Reshaping a minibinder against DNA polymerase III subunit chi

A protein surface that mixes aromatic rings, charged groups and exposed backbone poses a chemical problem: a binder has to cover the greasy parts without leaving polar atoms cut off from water and unpaired. Here that surface belongs to bacterial DNA polymerase III subunit chi, and its partner is a 63-residue helical minibinder. All structures are computed, so every effect on binding is a prediction and not a measurement.

Target sequence: MQVSFYLLSPPQADVAAPQNELSTTPAHFALACQLCADLYRARQRVFVYTASQQQAEAFDELLWQFDAERFVPHNLAGEGPKYGAPVEISWQPPRQNRQVLINLTDTVPAFANRFSQIIEFVPVAEHDKALARARFKQYRQLGLNPDTIKAG

Starting binder: MTLDELMERVLKDYSPEKQQKVYDYVKEQHIEPREEIVEEQGAAMNDLFMDTVYSRMMRVLKQ

Predicted starting complex, target first:
């Protein structure tokens, strides 16, 4: 099992992340869309996990329109074909096995160990960084060795 | 399958009002087979694209 933390927005004078720590940043979801496209092209089946139905619906719409030249077959959970699209988006636990979890929530999901690859994010806001450090520690307590990847 | 064939199949049992909602959605979303997608991945990608479109059309019909 592989866990990767994507570091968003390298430290720069004009960091785009919002100053309030309550919002989910567009860079966070936008990067996840790009990763969905890469994973689909690598023939991986992906589960995108969000904290709420509203976030799942927002990500579903963003993935639908994020890049006109990189269509990614996807569905919101409870919709689509019986065995699901290559990318499934939900605010609830997965009902089917998939290779890759993209975690867009603040916590390590109880079902995280069902996946062979887990994608995590480190947003730029300090509060969100603290939550990401807690998730990193939690994976280590589970016996994993997460790596970090500089996003872009 | 073409977008016109999909829409005819989905909408055949729905009221004119619901049919119009779906036509408006398809127009607003600019849904059409993209030349690059079709050329790059062929018939299999077209089927996956139409599955995605079908799911979104059904969402509109449930509103």
């Amino acid at each position: 099992m592989q866990v990767s933390f994507y570091l968003l927005s390298p430290p720069q004078a004009d960091v785009a992340a919002p100053q309030n720590e309550l919002s989910t940043t567009p860079a966070h979801f936008a990067l996840a869309c790009q990763l969905c496209a890469d994973l689909y092209r690598a023939r991986q089946r992906v589960f995108v996990y969000t904290a709420s139905q509203q976030q799942a619906e927002a990500f579903d719409e963003l993935l639908w329109q994020f890049d006109a030249e990189r269509f990614v077959p996807h569905n919101l959970a409870g919709e689509g074909p019986k065995y699901g699209a290559p990318v499934e988006i939900s605010w609830q636990p997965p009902r089917q096995n998939r290779q890759v979890l993209i975690n867009l929530t603040d916590t390590v999901p109880a079902f995280a160990n069902r996946f062979s690859q887990i994608i995590e994010f480190v947003p730029v806001a300090e509060h969100d960084k603290a939550l990401a450090r807690a998730r990193f520690k939690q994976y280590r307590q589970l016996g994993l060795n997460p790596d970090t990847i500089k996003a872009g | 399958m073409t977008l016109d064939e999909l829409m005819e199949r989905v909408l055949k049992d729905y009221s004119p009002e619901k049919q119009q909602k779906v036509y408006d959605y398809v127009k607003e979303q600019h849904i059409e087979p993209r030349e690059e997608i079709v050329e790059e991945q062929g018939a299999a990608m077209n089927d996956l694209f139409m599955d995605t479109v079908y799911s979104r059309m059904m969402r509109v019909l449930k509103q």

Each trial applies swaps to the working design, the best binder so far, and is judged against it.

The first trial makes T52N/M58I in helix 4. Binder Thr52 rests against target Trp64 and Phe71, while Met58 has no lasting contact. The variant scores far above the start and becomes the working design. Asn52 keeps both aromatic contacts and adds hydrogen bonds to the backbone and side chain of target His74. Ile58 stays off the target, so these bonds are the likelier explanation, although neither swap is tested alone.

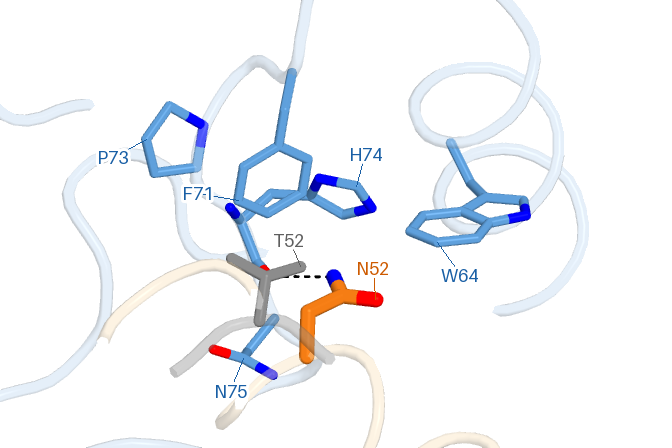
T52N beside target Trp64, Phe71 and His74, with the old side chain gray, the new one orange and target residues blue. These views use one predicted model apiece and draw its polar contacts as dashes; only those that persist from model to model count as bonds in the text.

Next comes M45E/N52V. In helix 4, Met45 lies against target Tyr40, Phe71 and Pro73, and Asn52 holds target His74. The predicted effect is strongly negative, and no reliable bound arrangement emerges. Valine cannot make asparagine's hydrogen bonds, and glutamate brings charge to a nonpolar patch. Either could be responsible, and both are dropped.

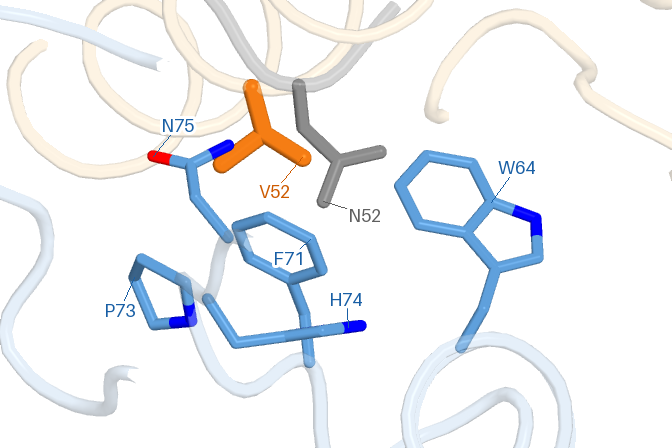
N52V near target Trp64, Phe71 and His74.

M45W/L48F changes that same methionine along with binder Leu48, which touches target Pro73 and Pro86. The pair is predicted to improve binding and is carried forward. Trp45 retains methionine's partners, reaches target Arg70 and hydrogen-bonds to the backbone of target Phe71, while Phe48 adds target Pro81 and Ala85. Binder Arg34 and Glu40 also gain salt bridges to target Glu69 and Arg70, respectively, though Arg34 loses its earlier contacts. Tryptophan plausibly suits this spot because it offers both a broad ring and a hydrogen-bond donor, but the credit cannot be divided.

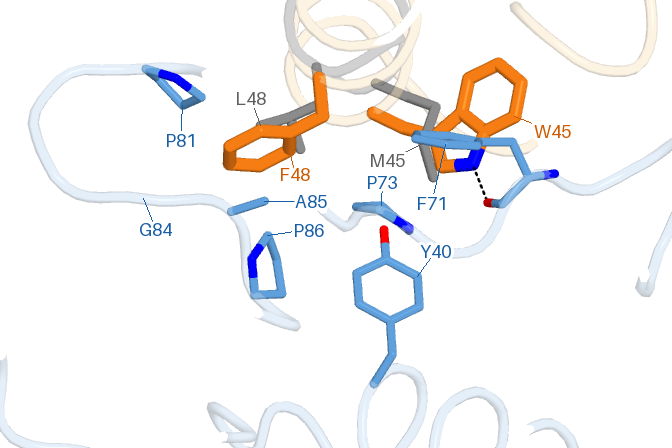
M45W/L48F among target Tyr40, Phe71, Pro73, Pro81 and Pro86.

E40Q/N52K replaces helix 3's Glu40, paired with target Arg70, and Asn52, bonded to the backbone of target His74. Predicted binding is much weaker, with no dependable placement, so the working design stands. Glutamine gives up the salt bridge, and lysine is probably too long and too charged for the space beside the target's rings.

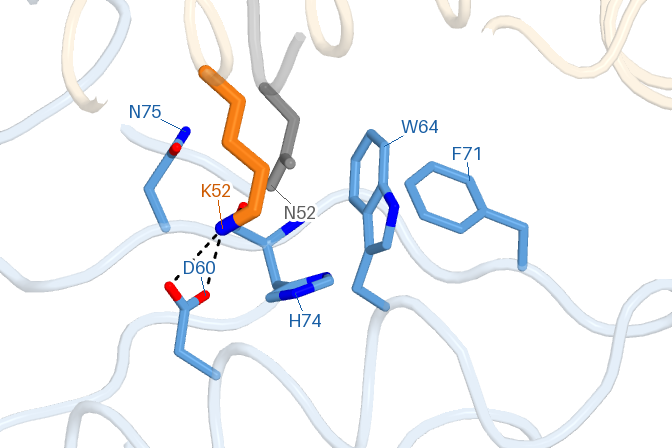
N52K with target Asp60, Trp64, Phe71 and His74.

In I37M/R56K, the helix 3 isoleucine being replaced touches target Arg70. Arg56, in helix 4, forms salt bridges with target Asp60 and Glu61, bonds to the Asp60 backbone and leans on Trp64. This variant scores far below the working design. The binder sits differently, with Met37 on target Pro86 and Lys56 bonding to the backbone of target Trp64, Ala68 and Arg70. Lysine preserves the charge, but may be unable to reproduce the network made by arginine's flat, branched tip.

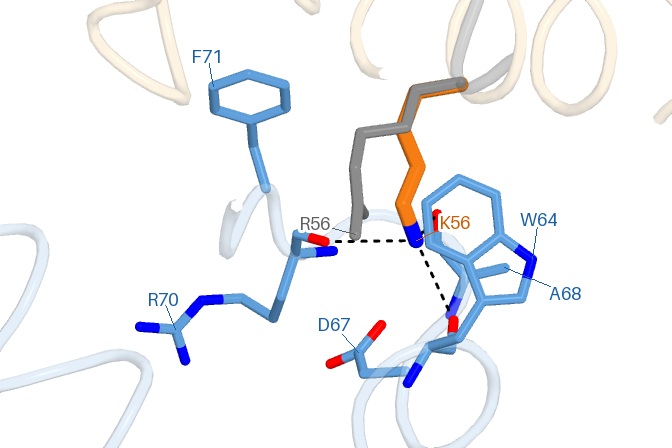
R56K near target Trp64, Ala68 and Arg70, with the old binder laid onto the new pose.

H30G/F48E alters His30, a binder loop residue without a steady partner, and Phe48, which covers target Pro73, Pro81, Ala85 and Pro86. The swaps are predicted to impair binding severely, and the complex becomes uncertain. A carboxylate is likely a poor match for the proline-rich patch, and glycine may loosen the loop.

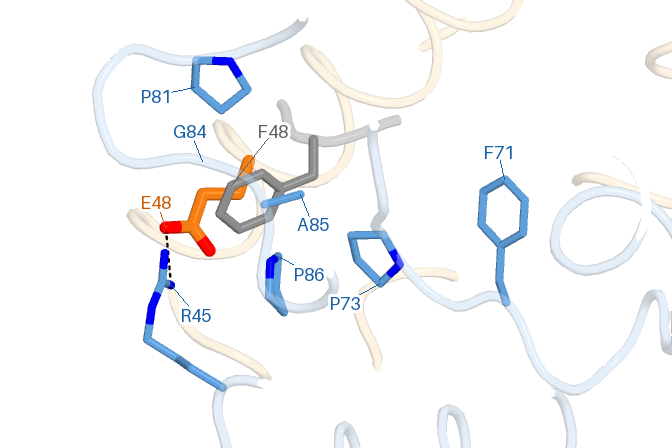
F48E facing target Pro73, Pro81, Ala85 and Pro86.

The next trial is Q29R/Q41W. Gln29 in helix 2 hydrogen-bonds to target Trp64, and Gln41 in helix 3 only grazes target Arg70. The variant scores far lower and finds no convincing fit. Losing the glutamine bond or crowding the interface edge might matter, but the contacts do not settle the cause.

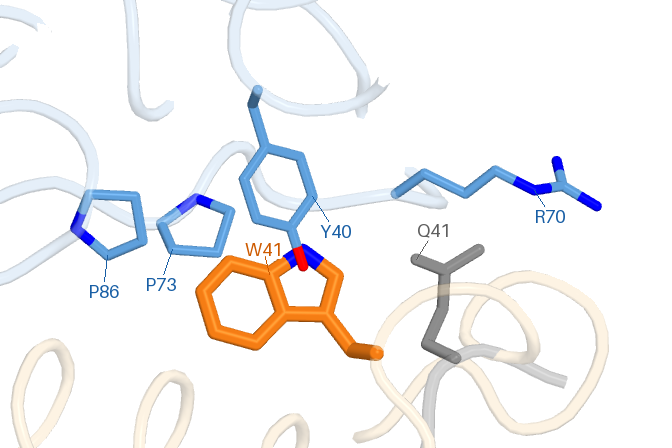
Q41W near target Tyr40 and Arg70, with the variant laid onto the earlier design's pose.

N52F/S55K exchanges Asn52, the partner of target His74, and helix 4's Ser55, which rests on target Glu79. The predicted effect is large and negative. In a changed binding arrangement, Phe52 touches target Trp64 and the stretch from Phe71 to His74, and Lys55 lies on Trp64. The broader nonpolar contact apparently does not make up for the lost hydrogen bond and the displacement.

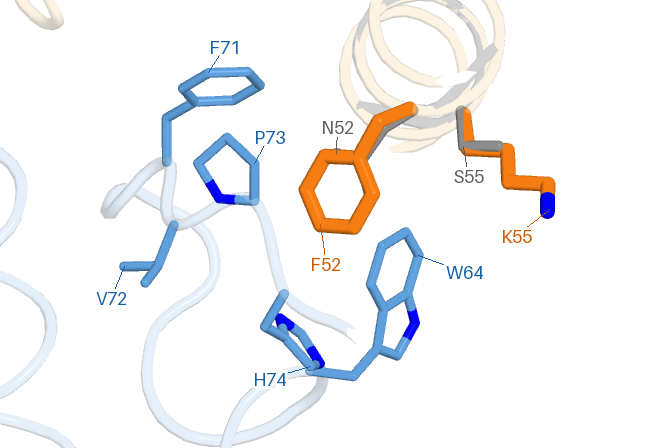
N52F/S55K with target Trp64 and Phe71 through His74, the old binder superimposed on the new pose.

D51Y/R56K involves helix 4's Asp51, which contacts target Pro81, and Arg56, which bridges target Asp60 and Glu61. Predicted binding is far weaker, and the binder's position is unresolved. A second loss with Lys56 strengthens the case for arginine, although the bulky tyrosine may contribute.

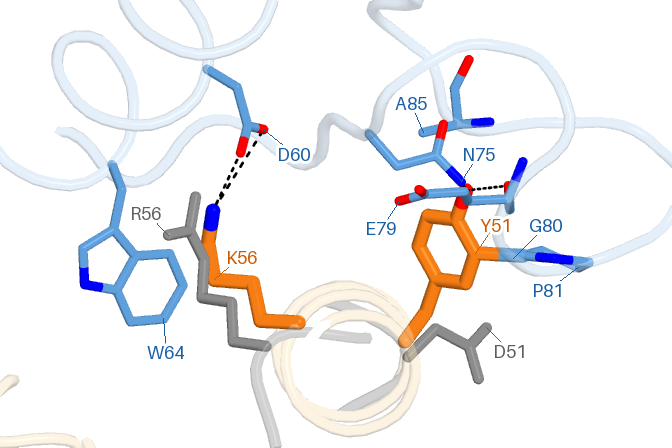
D51Y/R56K near target Asp60, Trp64, Glu79 and Pro81.

R34K/F49D changes the binder loop arginine paired with target Glu69 and the helix 4 phenylalanine lying against target Trp64 and Phe71. It scores far below the working design, without a trustworthy model of the complex. Burying aspartate against those rings is probably costlier than exchanging one positive residue for another.

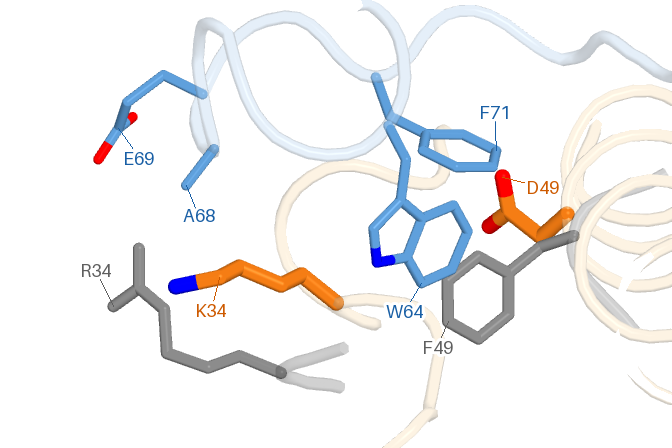
R34K/F49D with target Trp64, Ala68, Glu69 and Phe71.

With N52E/S55T, the affected contacts are again those of Asn52 with target Trp64, Phe71 and His74, and of Ser55 with target Glu79. The pair is predicted to impair binding greatly, and no clear docking results. Glutamate is longer than asparagine, lacks its donor group and may be repelled by the target's nearby acids. Threonine's share is unknown.

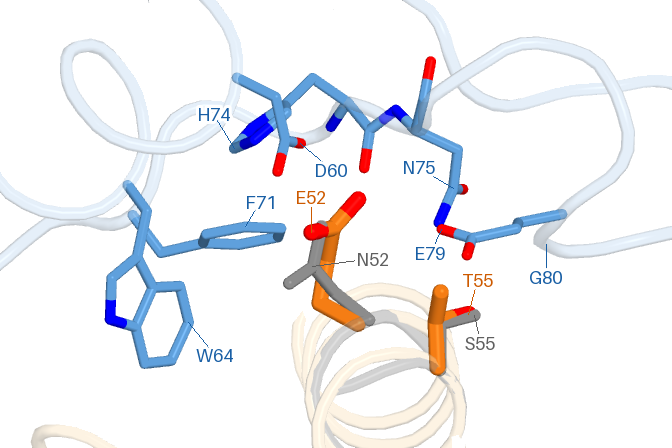
N52E/S55T near target Asp60, His74 and Glu79, with the variant placed on the earlier design's pose.

Q29M/R56Y replaces two binder residues that meet target Trp64, the arginine also pairing with target Asp60 and Glu61. The predicted effect is sharply negative. The binder shifts, putting Met29 on target Arg70 and Tyr56 against target Glu69, Arg70 and Phe71. Neutral tyrosine cannot form the salt bridges, which may help hold the original orientation.

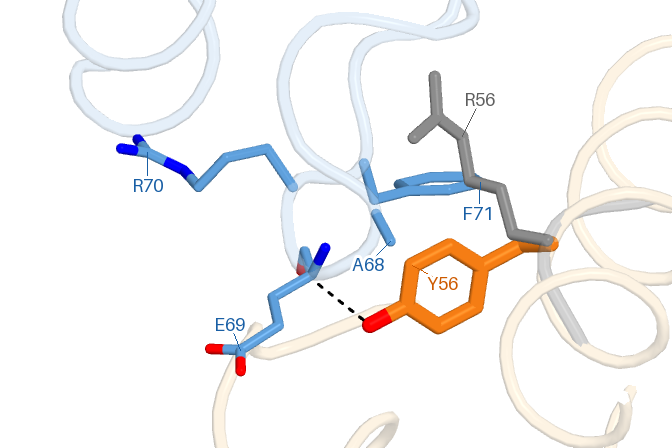
R56Y beside target Glu69, Arg70 and Phe71, with the old binder overlaid on the new pose.

F49V/D51L acts on Phe49, next to target Trp64 and Phe71, and Asp51, next to target Pro81. Predicted binding is much weaker, and the variant cannot be placed with confidence. Valine is nonpolar but small, which suggests that position 49 needs a ring's reach as well as its greasiness. Leu51 could also be at fault.

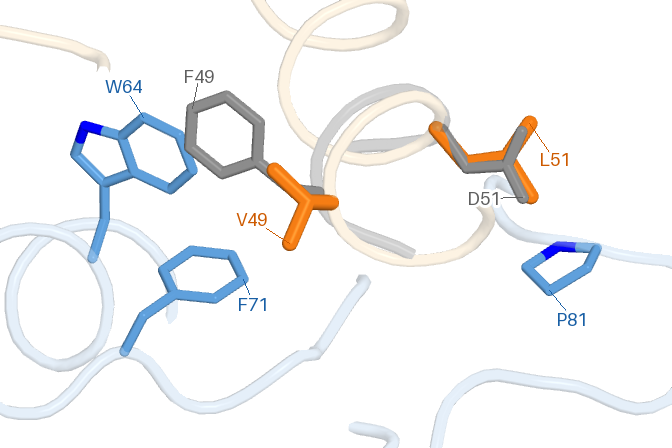
F49V/D51L with target Trp64, Phe71 and Pro81.

I37D/F49N swaps the same phenylalanine together with Ile37, the neighbor of target Arg70. The variant scores far below the working design and has no well-defined bound position. Aspartate might in principle pair with Arg70, but no such contact is established. All three replacements of Phe49 remove the ring and accompany large losses, though each comes with another swap.

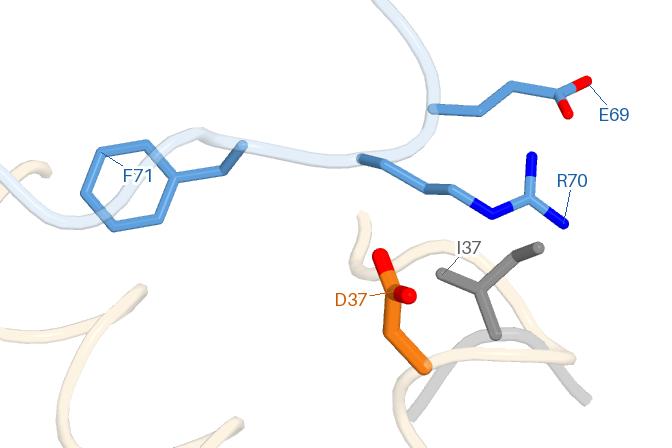
I37D near target Glu69, Arg70 and Phe71, with the variant set onto the earlier design's pose.

F48L/V53W restores leucine where Phe48 covers the target's prolines and replaces helix 4's Val53, which only brushes target Trp64. Predicted binding is much stronger, and both swaps enter the working design. Trp53 now lies against Trp64, while Leu48 gives up target Pro81 but keeps Pro73, Ala85 and Pro86. Binder Gln29 gains a hydrogen bond to target Gln65, and binder Pro33 and the Arg34 backbone engage target Glu69. Fuller coverage of Trp64 is a plausible cause, though the smaller leucine may also help the helix settle.

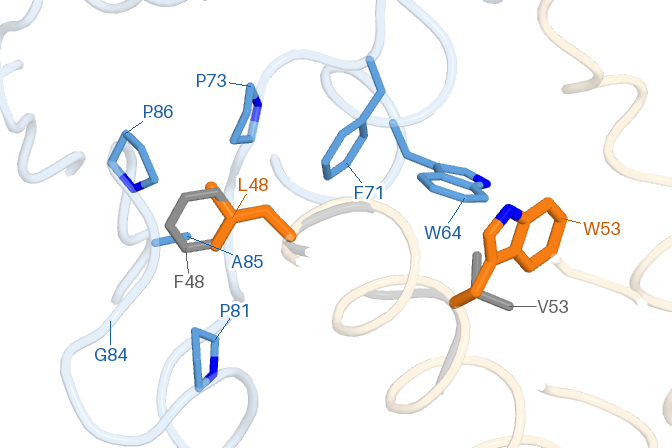
F48L/V53W among target Trp64, Phe71, Pro73, Ala85 and Pro86.

E32L/E40N changes binder loop residue Glu32, in slight contact with target Ala68 and Glu69, and Glu40, the partner of target Arg70. These swaps are predicted to impair binding heavily and are not kept. Leu32 lies against both of its target neighbors and makes a backbone hydrogen bond to Ala68, but Asn40 has no steady contact, and binder Pro33 and Arg34 let go of target Glu69. The lost pairings seem to outweigh the gains, which include a salt bridge from binder Glu39 to target Arg41.

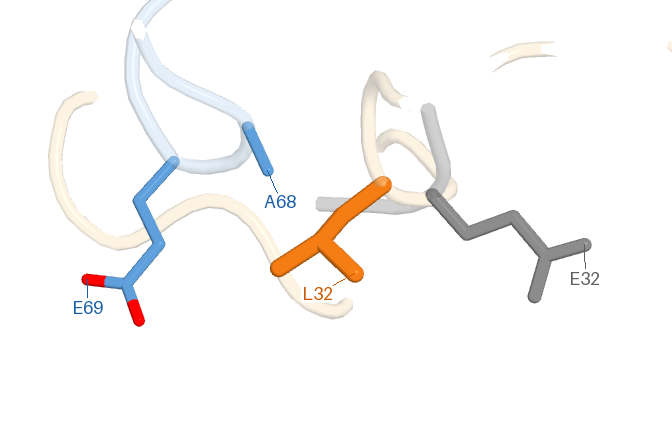
E32L beside target Ala68 and Glu69.

The best design overall is the one produced by F48L/V53W. It differs from the start by M45W/T52N/V53W/M58I, scores far above it and has a confidently modeled interface.

Final binder: MTLDELMERVLKDYSPEKQQKVYDYVKEQHIEPREEIVEEQGAAWNDLFMDNWYSRMIRVLKQ

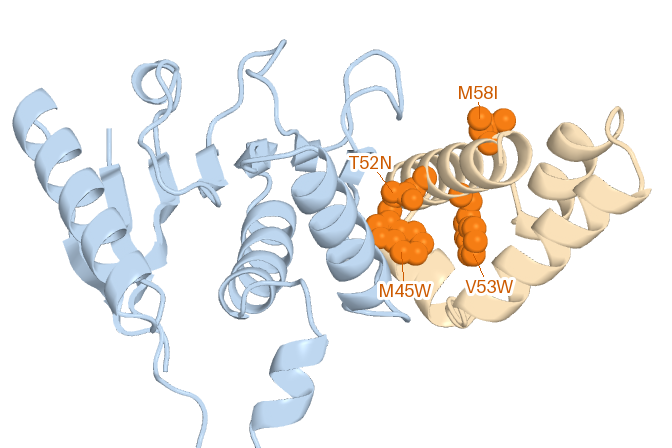
The final complex, with the target pale blue, the binder pale orange and side chains that differ from the start as orange spheres.

The predictions favor a binder whose helix 4 surrounds target Trp64 and Phe71 with aromatic side chains: tryptophan at 45 and 53 and phenylalanine at 49. Among them, position 52 is best served by asparagine, a small neutral amide that bonds to target His74. Position 48 suits a nonpolar residue against the target's prolines, and leucine is enough. Around this core, the favored design pairs binder Arg56 and Arg59 with the target's acidic Asp60, Glu61 and Glu79, binder Arg34 with target Glu69, and binder Glu40 with target Arg70, while binder Gln29 bonds to target Trp64 and Gln65.

Because the swaps come in pairs, the cautions are inferences. The models disfavor acids at binder positions 45, 48 and 49, a small residue at 49, charged or nonpolar replacements for Asn52, lysine or tyrosine in place of Arg56, and trading the salt bridges to target Glu69 and Arg70 for extra nonpolar contact.